The target was a DUF4399 domain-containing protein from Effusibacillus, possibly just one domain of it: MKKKWLAVPVTLFALAGLAGCGGDKTSTPVQTPAPASTPGKQEQPAAAPETKKPSFKVEGIKDGDTLKPGDVKIKVALTDFKLVDFSTNKEPKAGEGHIHIWLDTDPKDAKIAQKVIKDADNIVLKDVKAGEHTLVVSLNGNDHKPVEGTAPVTIKFTVK

The starting design was a 74-residue minibinder: QFPFAFADFGSGMLFDNLEDVEYYLRHKIRYYRRLYYEYRRAGDRDYRYAYRRYRYYQYEFYKRFGRYPRLRRR

Backbone model:
């Protein structure tokens, strides 16, 4: 009850779009000049950290898709990242966490995210109505903060 | 018993604590109530969908807190 007033700041964020359609920037940026390759051994920092870089990809739906009304099934393909139950794994730990999903809600509010701790290959958005929709997906640590080096994915789609 | 999960969106949702569950459910209830009024004002028959979702989240709230949420002061 003491927190119900916090939802009021979201009234302007009921827009279906993160205007993050900045994905319209060309996917063909100018090449970085001169990846100077030293022979053999300087492809990565010599510190040889065993840490891999987590990443994810949303599959089963693409920006600009048109779908039929009803349940929308998506997959979040994970690389170098393990889904864990944050209710029993409270400590931040590199390479593990969970997924946040927002459908037509403010992705800055982690408390209203659907949180996925397993079965990332079969995520179901139930009863999606006809109209325009915005889906935001992020990778999150056990502390619910975004995983460093990753960015949220925004997908706008239409249901007819 | 204090449930930290329920099936929303066809996938299990998990929360750290009951306060976050309450916050989430109150948000969804307010969202679909607002959507209901918007559809009604527009003459859009989808107000029936908004009402179903509103009632769905009210019942999810009831199952966990033993009462329906108060929506006074809108």

The site comprised the target's strand residues Gln114, Lys115, Val116 and Ile123 and the surrounding loops. These mixed hydrophobic side chains, such as Phe86, Ile112 and Ile117, with charged ones, including Asp85, Lys90, Asp109, Lys111, Asp127 and Lys129.

All structures and binding outcomes here were computed, and none was checked by experiment. Each candidate carried several swaps in the binder and was compared with the current lead. Initially that was the starting design, which could not be placed confidently on the target.

## Candidate 1

Phe9Leu/Glu22Pro/Tyr24Glu changed the binder's opening loop and two positions in helix 1, none with known contacts. The predicted hold on the target loosened, and the swaps were dropped. The placement remained uncertain, though proline may have disturbed the helix.

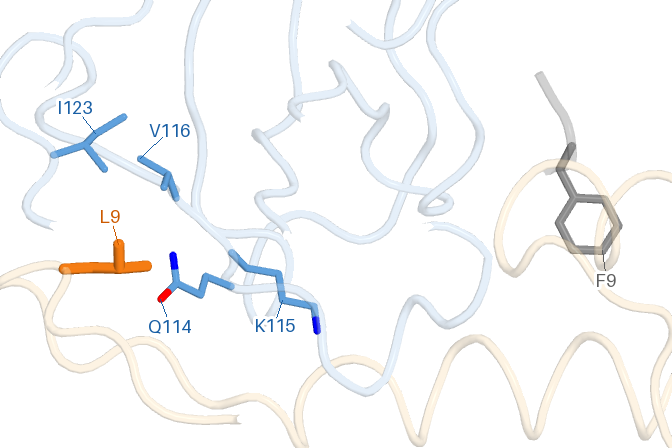
Phe9Leu near target Gln114, Lys115, Val116 and Ile123, with the old binder overlaid on the new pose, the old side chain gray, the new one orange and target residues blue. The close-ups each come from a single predicted structure, whose polar contacts are dashed; the discussion ignores those that don't recur across predictions.

## Candidate 2

Asp16Tyr/Tyr23Ser removed a loop charge and a helix 1 ring, again without known partners. Predicted affinity stood below that of the starting design, which remained the lead. No reliable pose emerged to explain why.

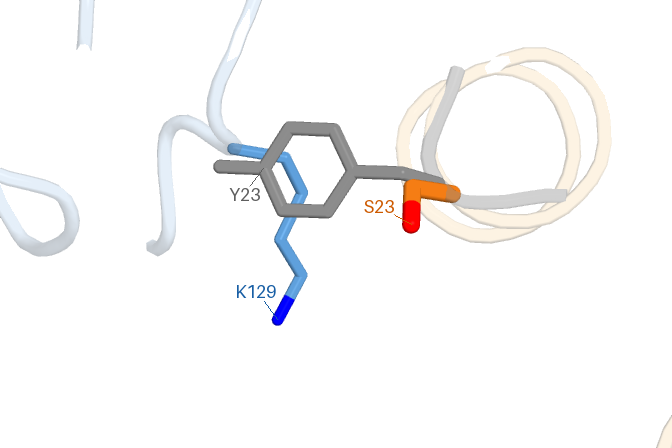
Tyr23Ser and target Lys129, with the old binder overlaid on the new pose.

## Candidate 3

Gly12Asn/Leu14Met/Arg52Tyr altered two loop residues and one in helix 2, whose contacts were likewise unknown. The model indicated improved binding, and this became the current lead. A credible pose appeared, with Met14 against the target's Phe86 and Ile117, Asn12 grazing its Gln114, and Tyr52 making no lasting contact. Flexible methionine plausibly suited that hydrophobic patch, but no swap was tested alone.

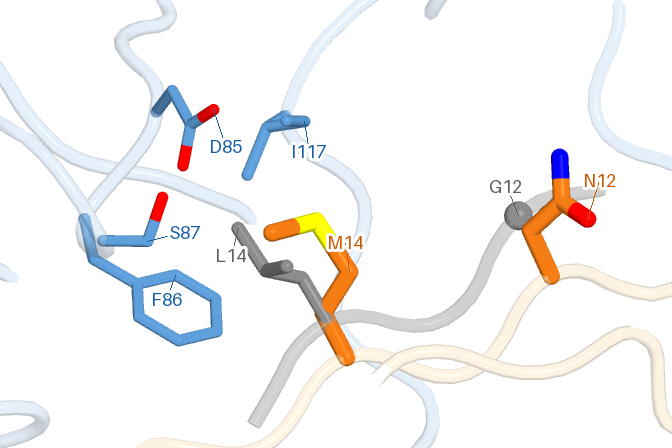
Leu14Met and Gly12Asn with target Asp85, Phe86, Ser87 and Ile117.

## Candidate 4

Asp20Asn/His27Phe changed two helix 1 residues: Asp20 formed a salt bridge with target Lys111, and His27 rested on target Ile112. With both introduced, the design became a weaker predicted binder and was set aside. In a different pose, Phe27 reached the target's Thr105 as well as Ile112, while Asn20 merely lay against Lys111. Losing the charge pair may have outweighed the added packing.

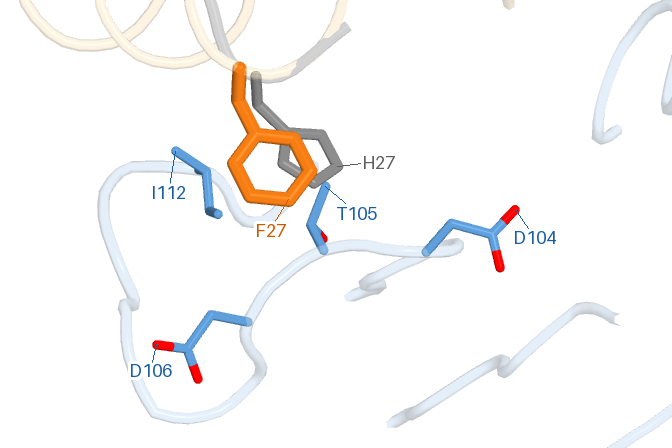
His27Phe with target Asp104, Thr105, Asp106 and Ile112, the old binder overlaid on the new pose.

## Candidate 5

Pro3Arg/Tyr31Trp/Arg34His replaced one loop residue and two in helix 1, none in steady contact with the target. The variant showed a large loss of predicted affinity and was discarded. It had no dependable pose, which the old contacts did not explain.

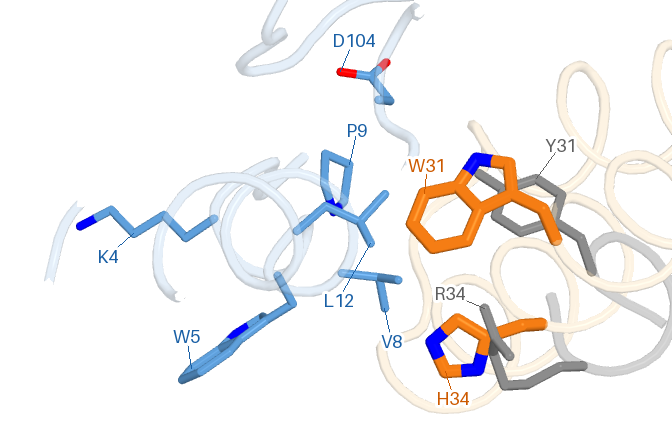
Tyr31Trp and Arg34His with target Lys4, Trp5, Val8, Pro9, Leu12 and Asp104.

## Candidate 6

Asp20Arg/Arg34Glu/Arg53Phe involved Asp20, paired with target Lys111, the non-contacting Arg34, and Arg53 in helix 2, paired with target Asp127. The modelled grip loosened, so the lead stayed. The pose became uncertain, perhaps because both salt bridges were removed and Arg20 would have faced a like charge.

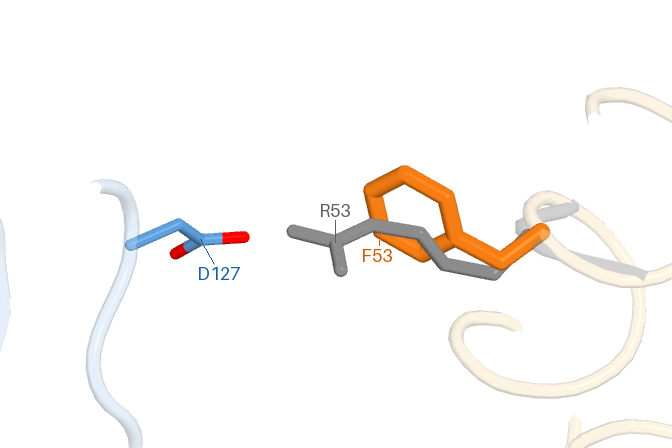
Arg53Phe and target Asp127, with the variant overlaid on the lead's pose.

## Candidate 7

Phe15Thr/Tyr31Phe changed a loop ring that brushed the target's Phe86 and Lys111, and a helix 1 tyrosine with no steady partner. Computed affinity fell far below the current lead's, and neither swap was kept. The binder could no longer be placed reliably. Such light contacts hardly accounted for that, though Phe15 might have supported the loop's shape.

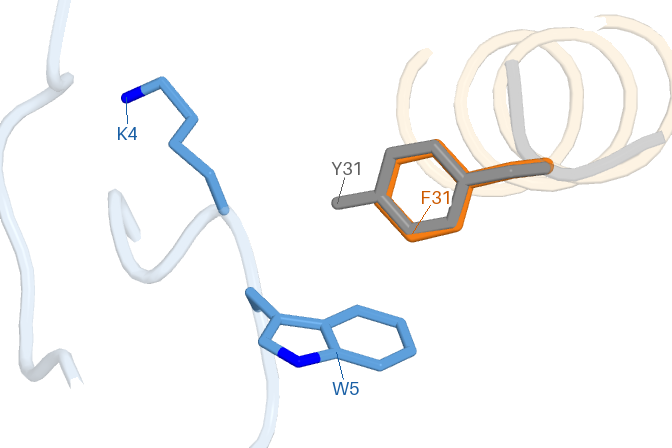
Tyr31Phe with target Lys4 and Trp5, the variant overlaid on the lead's pose.

## Candidate 8

Ser11Ala/Tyr39Arg replaced a loop serine hydrogen-bonded to the backbone of target Val124, and a helix 1 tyrosine without lasting contact. The model reported severely impaired binding, and the pair was rejected. No firm pose remained. Alanine lacks a hydroxyl, so the loop may have lost a tether.

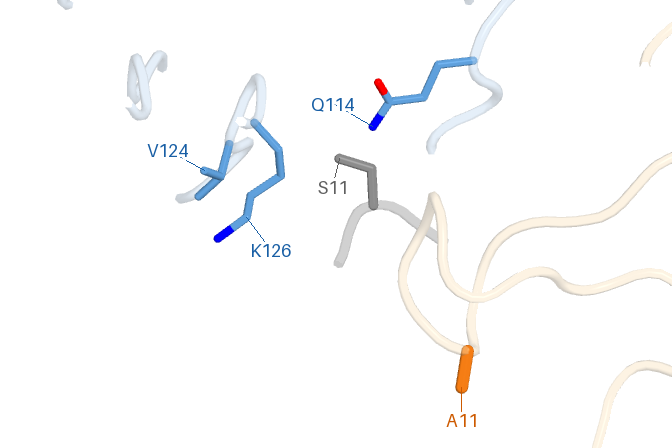
Ser11Ala with target Gln114, Val124 and Lys126, the variant overlaid on the lead's pose.

## Candidate 9

Asp20Tyr/His27Val returned to the helix 1 residues touching the target's Lys111 and Ile112. Once these were in, the design was predicted to bind much more weakly, and the lead stood. Its placement was unresolved. Tyrosine could not supply the negative charge, and short, branched valine may have suited neither the helix nor the reach to Ile112.

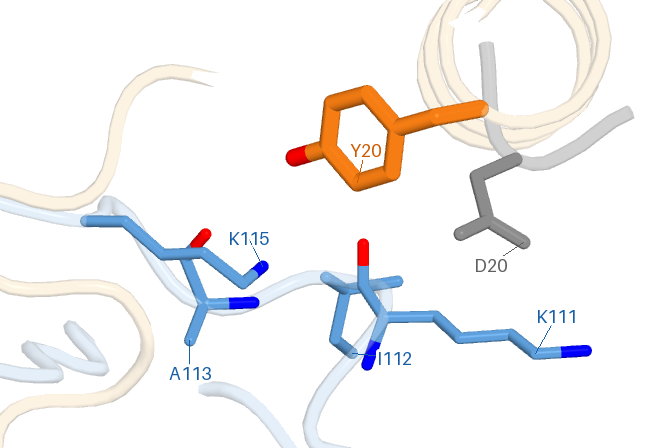
Asp20Tyr with target Lys111, Ile112, Ala113 and Lys115, the variant overlaid on the lead's pose.

## Candidate 10

Asn12Gly/Met14Leu restored the original loop, replacing the residues that grazed target Gln114 and lay on target Phe86 and Ile117. The result was a predicted affinity loss, so Asn12 and Met14 stayed. The pose was again uncertain. Since Tyr52 was still present, the earlier gain evidently needed one or both loop swaps.

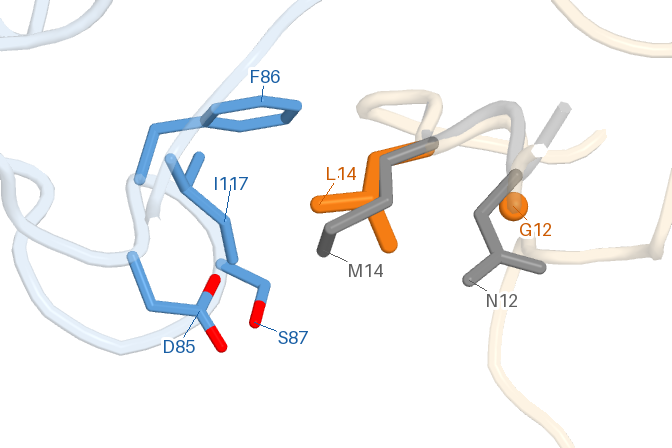
Met14Leu and Asn12Gly with target Asp85, Phe86, Ser87 and Ile117, the variant overlaid on the lead's pose.

## Candidate 11

Ser11Asp/Met14Glu/Arg74Gln changed the serine bonded to target Val124, the methionine on target Phe86 and Ile117, and the non-contacting C-terminal residue. The predicted hold loosened sharply, and the candidate was dropped. There was no trustworthy pose. Aspartate could not donate serine's hydrogen bond, but the loss could not be assigned to one swap.

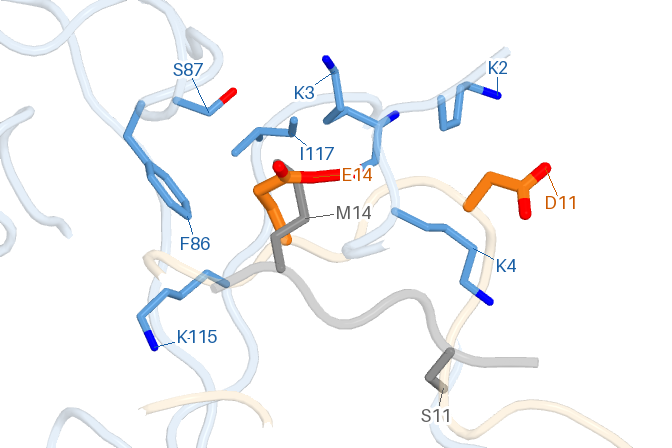
Met14Glu and Ser11Asp with target Lys2, Lys3, Lys4, Phe86, Ser87, Lys115 and Ile117.

## Candidate 12

Tyr23Trp/Leu35His/Asp46Gly spanned both helices. Only Tyr23 had steady contacts, hydrogen-bonding to target Asp109 and nestling against that residue, Lys111 and Ile112. Expected affinity stood far below the current lead's, and nothing was carried forward. The pose was no longer reliable. Tryptophan is bulkier and lacks tyrosine's hydroxyl, while the other swaps might have destabilized the helices.

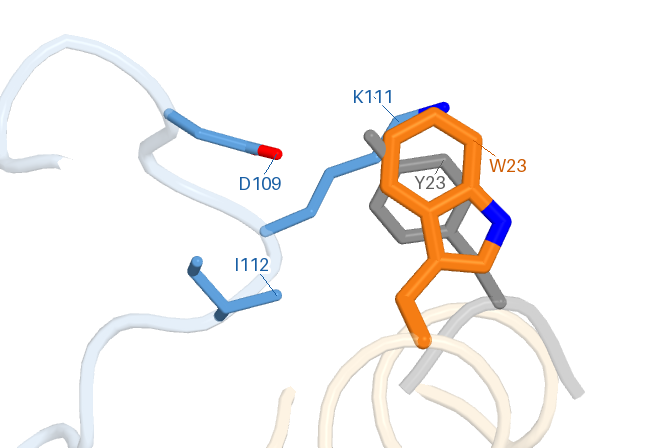
Tyr23Trp with target Asp109, Lys111 and Ile112.

## Candidate 13

Gly10Ala/Tyr24Arg/Arg53Leu replaced a loop glycine skimming target Lys126, a helix 1 ring on target Ile112, and the arginine paired with target Asp127. Modelled binding was greatly impaired, leaving the lead unchanged. No convincing pose was found. Arginine was probably a poor partner for isoleucine, and leucine could not maintain the salt bridge.

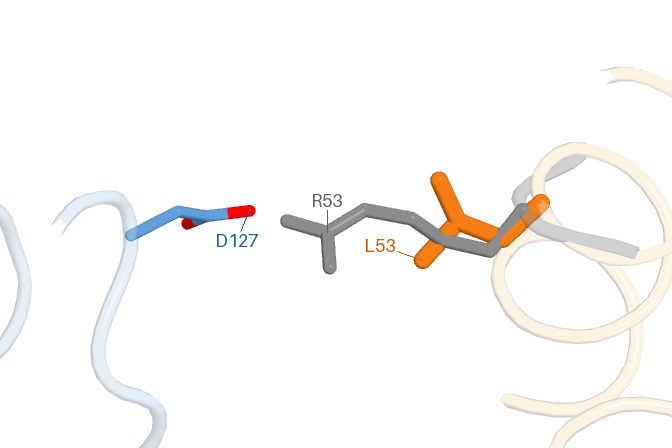
Arg53Leu and target Asp127, with the variant overlaid on the lead's pose.

## Candidate 14

Met14Glu/Lys28Phe changed the loop methionine on the target's Phe86 and Ile117, and a helix 1 lysine with no steady contact. With these swaps, the design became a much tighter predicted binder and took over as the current lead.

The pose shifted, and Phe28 settled on the target's Thr105 and Ile112. Glu14 lay against the target's Phe86, Ser87 and Ile117 and made a backbone-to-backbone hydrogen bond with its Lys115, despite the like charge of target Asp85 nearby. Asn12 gained a similar bond to target Ile117 and contact with target Lys118, while Asp16 lost its packing against target His144. The added hydrophobic contact and strand-like pairing probably both helped. Met14Glu had also appeared in candidate 11, so its value seemed to depend on the accompanying swaps.

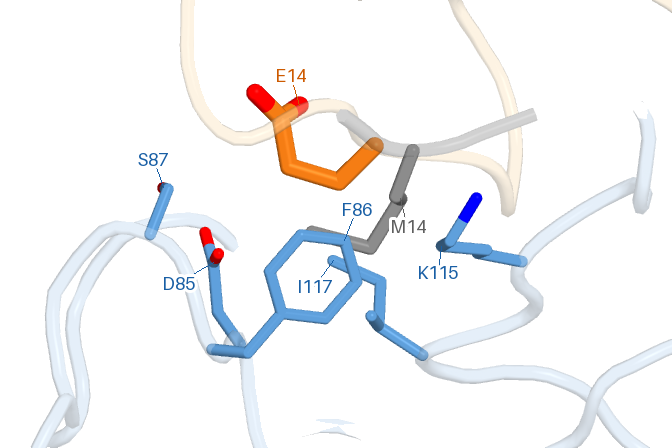
Met14Glu with target Asp85, Phe86, Ser87, Lys115 and Ile117, the old binder overlaid on the new pose.

## Candidate 15

Asn12Asp/His27Ile/Lys63Val altered Asn12, which lay on the target's Val116 and Lys118 and bonded to its Ile117 backbone, along with His27 on target Ile112 and the non-contacting Lys63 in helix 2. The variant suffered a large predicted affinity loss and was discarded. Its pose was indeterminate. A charge beside Val116 or a branched residue at binder position 27 could have been responsible.

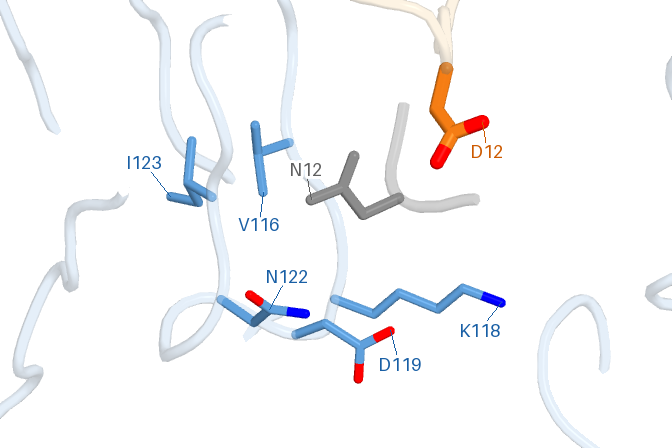
Asn12Asp with target Val116, Lys118, Asp119, Asn122 and Ile123, the variant overlaid on the lead's pose.

## Candidate 16

Gly10Pro/Arg45Pro/Glu60Gln changed one loop residue and two in helix 2, none steadily touching the target in the current lead. The predicted hold tightened, and all three were carried forward. The pose shifted: Pro10 just reached target Gln114, Pro45 and Gln60 made no lasting contact, and Tyr39 left target Lys129. These contacts did not explain the gain, although proline might have stiffened the binding loop.

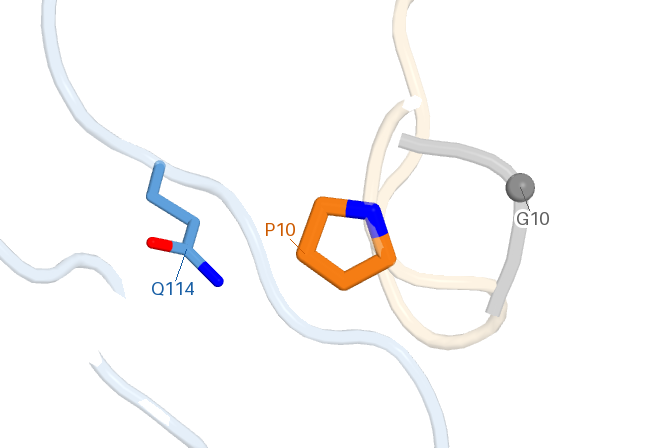
Gly10Pro and target Gln114, with the old binder overlaid on the new pose.

## Candidate 17

Glu14Gln/Asp20Glu/Arg53Pro changed the glutamate near target Asp85, the aspartate paired with target Lys111, and the arginine now hydrogen-bonded to the backbone of target Lys126. Predicted affinity stood below the current lead's, so the swaps were not kept.

In a shifted pose, Gln14 retained the earlier contacts and gained a hydrogen bond to target Asp85. However, Glu20 touched Lys111 without a salt bridge, and Pro53 had no steady partner. Helix 2 also lost Asp46's salt bridge to target Lys129 and Tyr49's hydrogen bond to the target's Asp127 backbone. Proline may have distorted that helix, masking any benefit from glutamine.

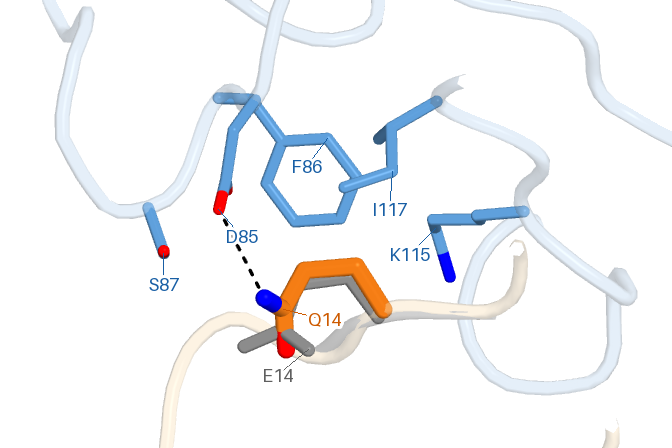
Glu14Gln with target Asp85, Phe86, Ser87, Lys115 and Ile117.

## What the target wanted

The best design was candidate 16, with a confidently modelled interface and far better predicted binding than the start: QFPFAFADFPSNMEFDNLEDVEYYLRHFIRYYRRLYYEYRRAGDPDYRYAYYRYRYYQYQFYKRFGRYPRLRRR

Relative to the start, it carried Gly10Pro/Gly12Asn/Leu14Glu/Lys28Phe/Arg45Pro/Arg52Tyr/Glu60Gln.

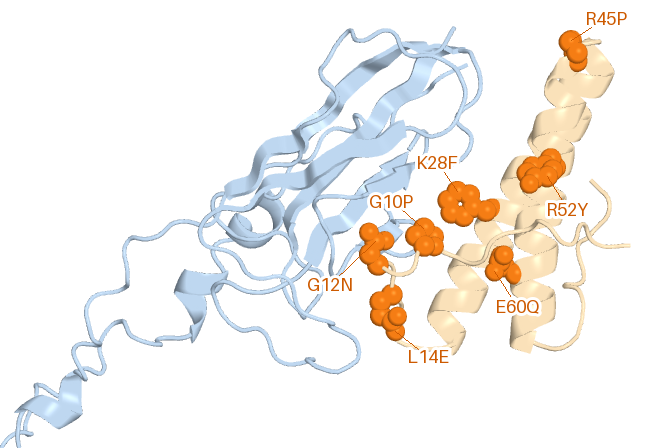
The final complex, with the target pale blue, the binder pale orange and side chains that differed from the start as orange spheres.

The predictions favored a binder loop paired with the target's backbone at Lys115 and Ile117. That meant neutral Asn12, Met13 against target Gln114, and a long side chain at position 14 across target Phe86 and Ile117. Glutamate served there, with glutamine's merit unresolved. Binder Asp16 added a salt bridge to target Lys90 and a hydrogen bond to target His144.

On helix 1, they favored rings around target Ile112: Tyr23, Tyr24, His27 and Phe28, with Tyr23 also hydrogen-bonding to target Asp109. Position 20 appeared to need a short acidic side chain for target Lys111, since even glutamate missed that salt bridge. On helix 2, the favored partners were polar: Asp46 for target Lys129, and Tyr49 and Arg53 for the target's backbone at Asp127 and Lys126.

Because swaps came in groups, the warnings applied to combinations rather than to proven single effects. The predictions argued against replacing the binder's Ser11, Asp20, Tyr23 or His27, putting a charge at position 12 or 24, and giving up Arg53 for a nonpolar residue or proline.